The target is a DprA winged helix domain-containing protein, possibly just one domain of it: MACVTDGQPSESGRSMIEAVAAGARTAEDVARQTGLPLFRVRGGLRDLVASGLLVETADGYHRP

The starting design is an 89-residue minibinder: SRLMRRIKRRIRKGRRHFIRFMRRLARQLRRAIRRGDRRRARKVIRKARQAAADIKLDIVVIIQQELRRDPNPSAEDIAEILAILAALQ

Folding the sequences together gives this model.
Amino acid sequence: MACVTDGQPSESGRSMIEAVAAGARTAEDVARQTGLPLFRVRGGLRDLVASGLLVETADGYHRP
Amino acid sequence: SRLMRRIKRRIRKGRRHFIRFMRRLARQLRRAIRRGDRRRARKVIRKARQAAADIKLDIVVIIQQELRRDPNPSAEDIAEILAILAALQ
Repeated sequence: MACVTDGQPSESGRSMIEAVAAGARTAEDVARQTGLPLFRVRGGLRDLVASGLLVETADGYHRP
Repeated sequence: SRLMRRIKRRIRKGRRHFIRFMRRLARQLRRAIRRGDRRRARKVIRKARQAAADIKLDIVVIIQQELRRDPNPSAEDIAEILAILAALQ
């Protein structure tokens, strides 16, 4: 669980949330802004959505 | 070429991260099996399947991004790119 532990974001999870807050919408945007490998970002964003820390819409990832 | 060196470097970097991640999942799976935790084991297997699918898509994205940066690849570069894409099948 690299991005969420006990409902709390890890350091990587916080970086992804911050990227989304700054305007990143896609996994590619988040990977570019965080420097994290894209496959980790895809998995992390899924975890963050499943935990309710982000929302995925047709326009991409957003804060709740 | 410079284009192909960048593509290969980014693929290698992503593959190294992927291998480390999969090793971590293997350890998690072994623990779940020892504890008889079937729900946890299924979750780990699902994560591994998702990561395996994601790394293939990541390679396509890398190629697309680098071609956008260098839109005039040589014939040799195109052949190498197609070989990489074919290997994903």

The site is mostly helical, with a hydrophobic stretch, target P37, L38 and F39, flanked by charged side chains. Binder helix 1 brings H17, F18 and F21 against target F39, and helix 2 adds A51, D54, I55 and D58. The two aspartates also form salt bridges, D54 with target R46 and D58 with target R42. All structures and outcomes here are computed predictions, and real binding may differ.

Round 1 makes the binder replacements G14V+H17M in helix 1, where G14 only grazes target F39 and H17 rests on target P37 and F39. The variant ranks better and becomes the parent, the design on which further replacements are made. V14 now packs against target F39, while M17 keeps the histidine's partners. More nonpolar surface around the ring probably helps, as may removing a flexible glycine from a helix.

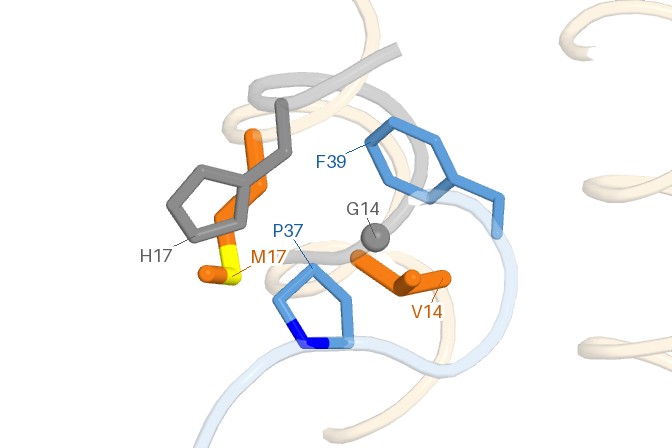
G14V+H17M beside target P37 and F39, with old side chains gray, new ones orange and target residues blue. These views use one predicted model apiece and draw its polar contacts as dashes; the discussion ignores those that don't recur across predictions.

Round 2 tries F21M+A51L+L57A. In the parent, F21 contacts target F39 and R40, A51 brushes target F39, and L57 lies against target R42. The combination underperforms badly in silico and is dropped. It cannot be placed reliably on the target, so I can only suggest that losing a ring and enlarging the alanine distort the pocket around target F39.

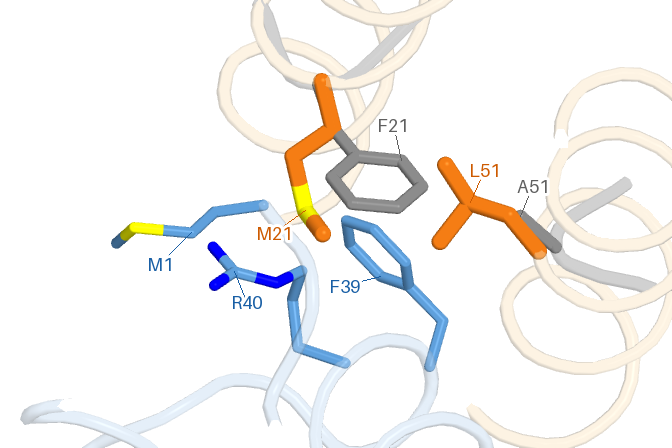
F21M+A51L laid onto the parent's pose, near target M1, F39 and R40.

In round 3, V14A+M17V+L57F changes the valine on target F39, the methionine on target P37 and F39, and the leucine on target R42. It ranks far worse, and the parent stays. No dependable pose emerges; the shorter helix 1 side chains may leave the hydrophobic patch poorly covered.

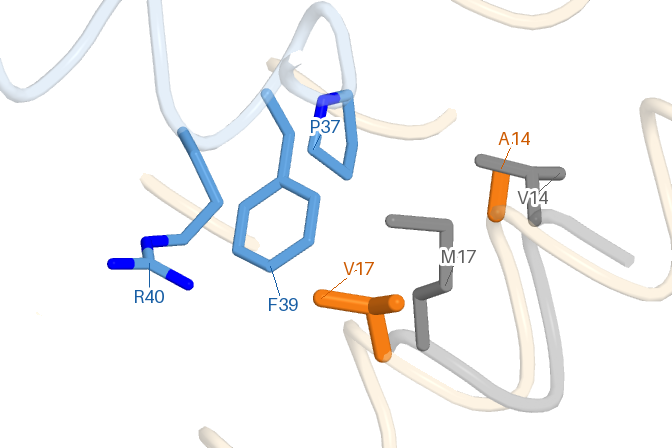
V14A+M17V with target P37, F39 and R40.

Round 4 puts Q50R+D54K+I55T into helix 2. Q50 skims target R46, D54 pairs with that arginine while touching target F39 and R42, and I55 meets target F39. The set is predicted to diminish binding sharply and is not kept. Its placement is uncertain, but adding positive charge opposite arginines while giving up a salt bridge is a plausible cause.

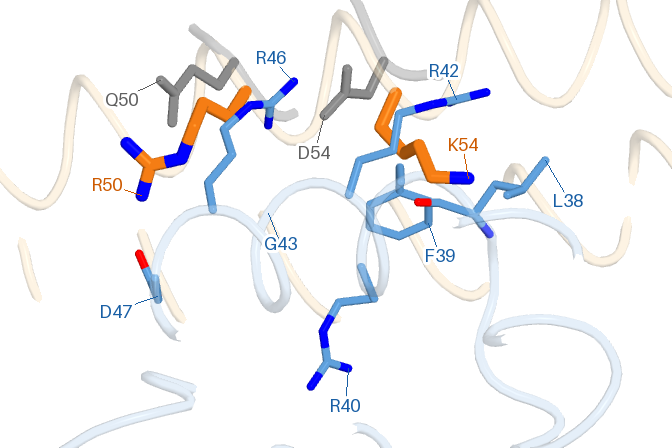
Q50R+D54K laid onto the parent's pose, with target residues including F39, R42 and R46.

Round 5 brings V14I+F21K+D58E. V14 and F21 both contact target F39, F21 also reaches target R40, and D58 lies against target L38 and F39, hydrogen-bonding to the latter's backbone and pairing with target R42. The variant ranks far below the parent, which stands. With no trustworthy pose to inspect, I suspect the lysine, a poor match for a hydrophobic spot beside an arginine.

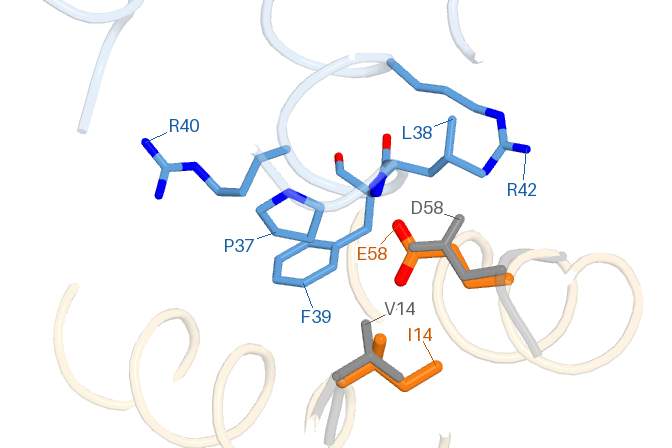
V14I+D58E laid onto the parent's pose, near target P37, L38, F39, R40 and R42.

Round 6 is F18E+Q28A+L57Q. Binder F18 sits on target F39, binder Q28 grazes target M1, and L57 leans on target R42. This design underperforms heavily in silico and is discarded. Its docking is unresolved, perhaps because hydrophobic contacts on both helices turn polar at once.

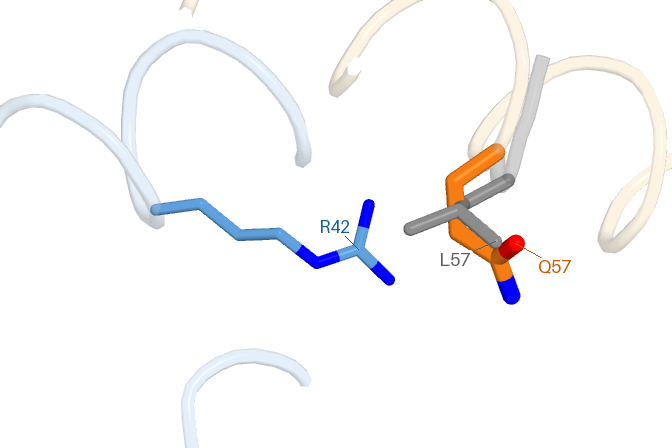
L57Q next to target R42.

Round 7, F18Y+F21L+D58H, alters both phenylalanines on target F39 and the aspartate linking that residue's backbone with target R42. Predicted binding is greatly diminished, so the parent remains. The complex is too uncertain to read, though histidine would not reproduce the aspartate's charge, nor leucine the flat face of F21.

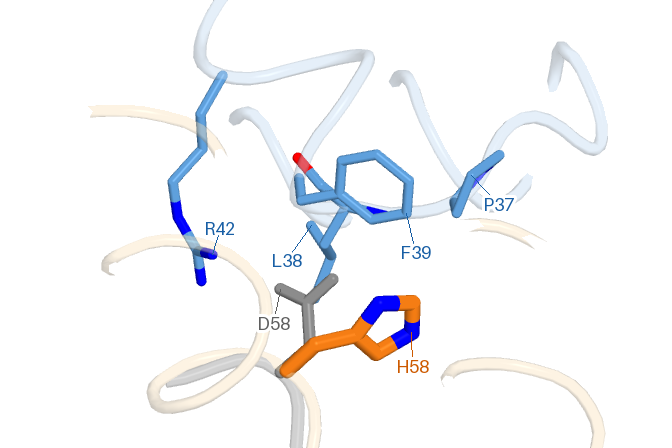
D58H laid onto the parent's pose, with target P37, L38, F39 and R42.

Round 8 combines F21I+D58N, changing the ring against target F39 and R40 and the acid paired with target R42. It ranks far worse and is set aside, with no reliable contacts to examine. Even retaining hydrophobicity at 21 and shape at 58 is not enough, suggesting that the ring, the charge or both matter in this parent.

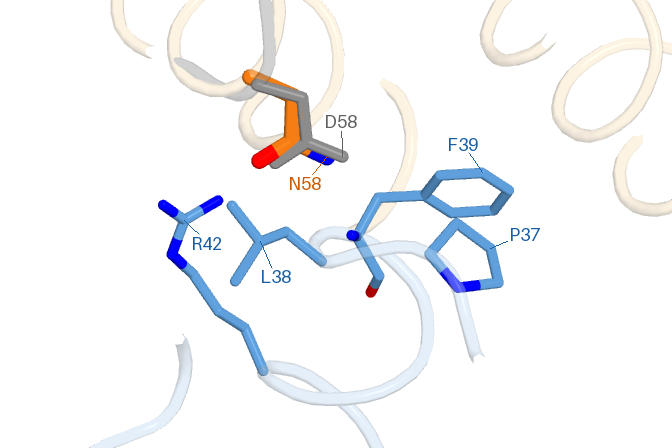
D58N laid onto the parent's pose, beside target P37, L38, F39 and R42.

In round 9, V14L+F21Q+D58H replaces residues that all touch target F39, D58 also bonding to its backbone. The parent outperforms this variant by a wide margin in silico and is retained. No convincing arrangement is found; a polar amide at 21 may be a poor substitute for aromatic packing, though its effect is not isolated.

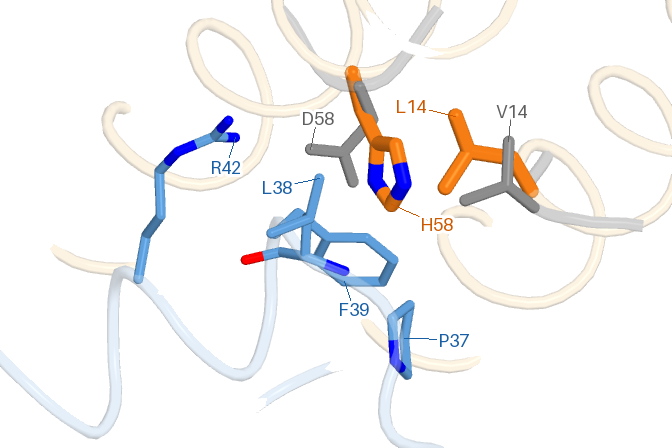
V14L+D58H laid onto the parent's pose, near target P37, L38, F39 and R42.

Round 10 tests D54F+D58V, at the aspartates paired with target R46 and R42. The pair is predicted to diminish binding severely and is rejected. The binder has no well-defined position, probably because nonpolar side chains can neither balance the arginines nor hydrogen-bond to the target backbone.

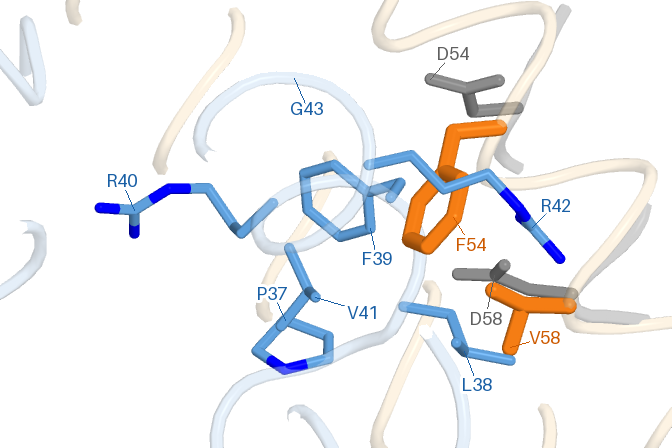
D54F+D58V laid onto the parent's pose, along target P37 through G43.

Round 11 introduces F18K+I55Y+L57V, where F18 and I55 contact target F39 and L57 contacts target R42. It ranks far better and becomes the parent. K18 still lies against target F39, presumably through its aliphatic stem, Y55 only brushes that ring, and V57 stays on target R42. The unchanged D54 gains a salt bridge to target R42. The smaller valine might make room for that pairing, but the contacts explain so large a gain only in part, and no single replacement can take credit.

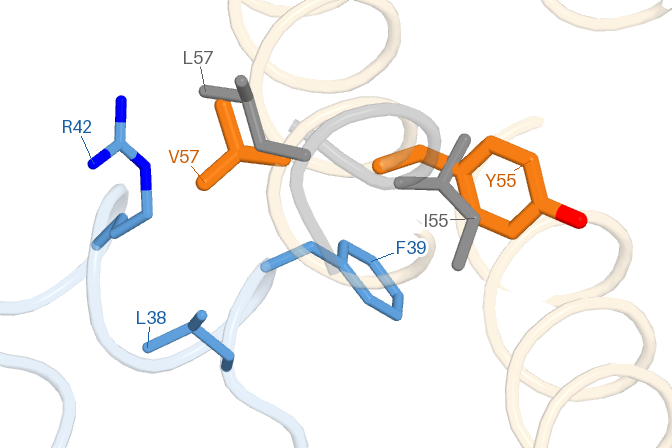
I55Y+L57V with target L38, F39 and R42.

Round 12 makes K18F+D58Q+V61I. K18 rests on target F39, D58 now touches target L38 and hydrogen-bonds to the backbone of target L38 and F39, and V61 meets target E28 and L38. The set is predicted to boost binding and is carried forward.

The pose shifts. F18 packs against target F39, Q58 touches target P37 while keeping the bond to target L38, and I61 moves onto target R32. Binder Q50 gains target R42 and D54 gains target L38, while D54 loses its bridge to target R46, V57 leaves target R42, and binder R20 approaches the like-charged target R40. Glutamine may be acceptable at 58 because D54 has taken over the pairing with target R42, leaving a hydrogen-bonding job that a neutral amide can do.

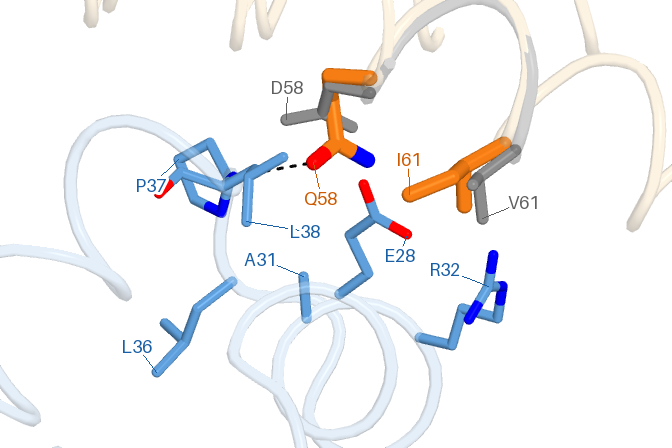
D58Q+V61I with the old binder laid onto the new pose, near target residues including E28, R32, P37 and L38.

Round 13 tries V44I+Q64E at helix 2 positions with no persistent target contact. The ranking is essentially unchanged, and the parent is kept. E64 forms a salt bridge with target R32, but V14 loses its contact with target F39, so gain and loss may cancel.

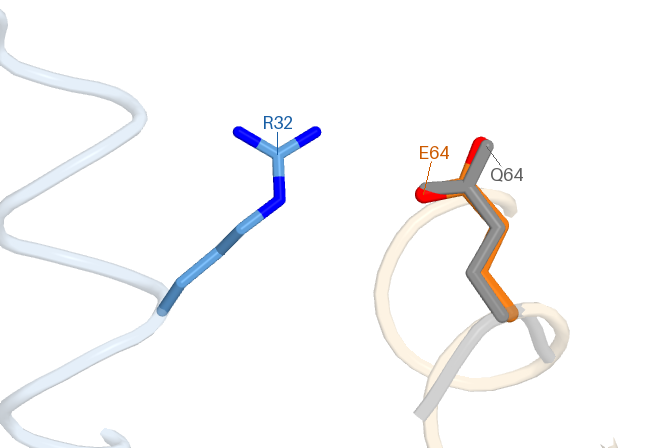
Q64E beside target R32.

Round 14 is F18D+I61L+Q65H. F18 lies on target F39, I61 on target R32, and Q65 just reaches the same arginine. The variant ranks worse and is not adopted. In a shifted pose, D18 only skims target P37, L61 meets target E28 and H65 rests on target R32. Binder K13 picks up target G35 and the backbone of target T34, M17 gains target L36, and binder R20 moves away from target R40. However, V14 and M17 both let go of target F39, and uncovering that ring likely outweighs the gains.

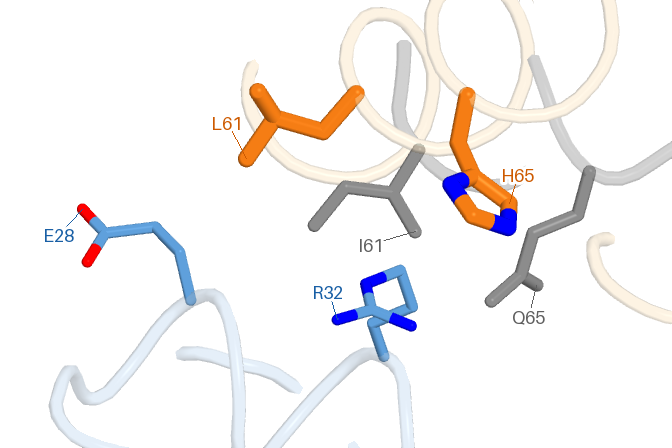
I61L+Q65H with target E28 and R32.

Round 15 applies Y55F+Q65E+D70N. In this parent Y55 sits against target F39, Q65 lightly touches target R32, and binder loop residue D70 has no lasting target contact. The design underperforms markedly in silico, leaving the parent in place. There is no credible pose to explain why; the missing hydroxyl and the altered charges are all candidates.

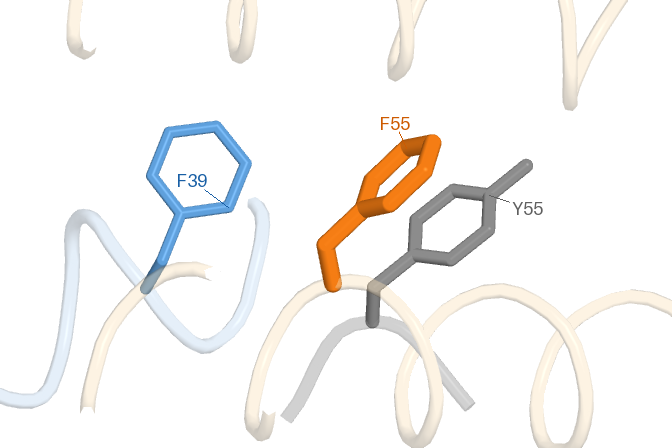
Y55F next to target F39.

Round 16 pairs F21W+Y55A, replacing aromatics that both contact target F39. It ranks far worse and is dropped. Its geometry is uncertain, but tryptophan may crowd one side of the pocket while alanine empties the other.

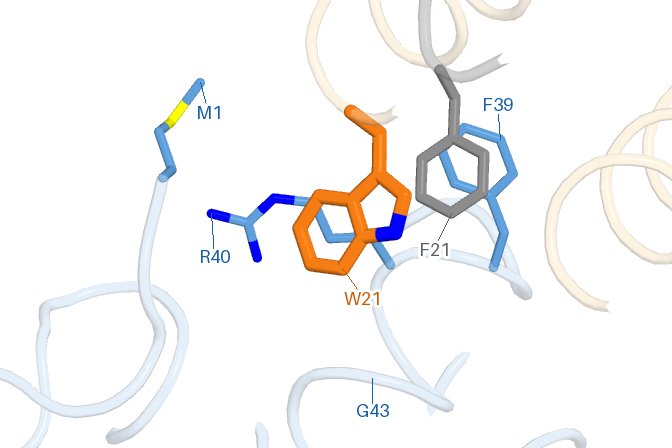
F21W with target M1, F39, R40 and G43.

The best design comes from round 12, carries G14V+H17M+I55Y+L57V+D58Q+V61I, and ranks far better than the start, with a confidently predicted interface: SRLMRRIKRRIRKVRRMFIRFMRRLARQLRRAIRRGDRRRARKVIRKARQAAADYKVQIVIIIQQELRRDPNPSAEDIAEILAILAALQ

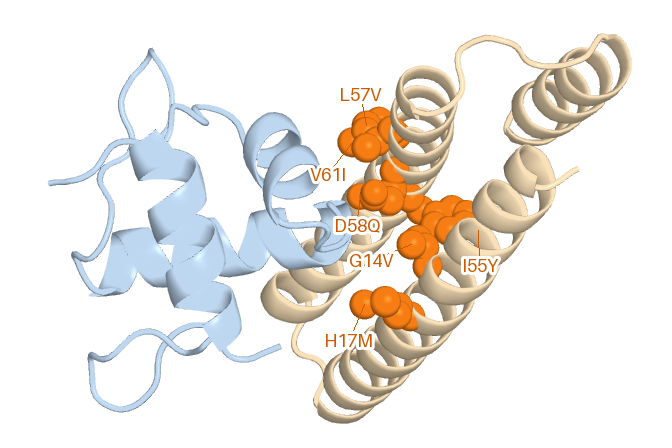
The whole final complex, target pale blue and binder pale orange, with side chains that differ from the start as orange spheres.

The predictions favor a binder that encloses target F39 between two helices, here with V14, M17, F18, F21 and Y55. Phenylalanine is the safest choice at 21, since every variant replacing it ranks far worse, although always alongside other replacements. Position 18 accommodates phenylalanine or lysine, whereas both variants with an acid there underperform.

Around that pocket, the favored design has aspartate at 54 for target R42, a side chain at 58 that hydrogen-bonds to the backbone of target L38, and branched aliphatic residues at 57 and 61 against target E28, L38 and R32. A further salt bridge from position 64 brings no evident gain. The predictions argue against combinations that put positive charge at 50 and 54, make both 54 and 58 nonpolar, or thin the packing around target F39.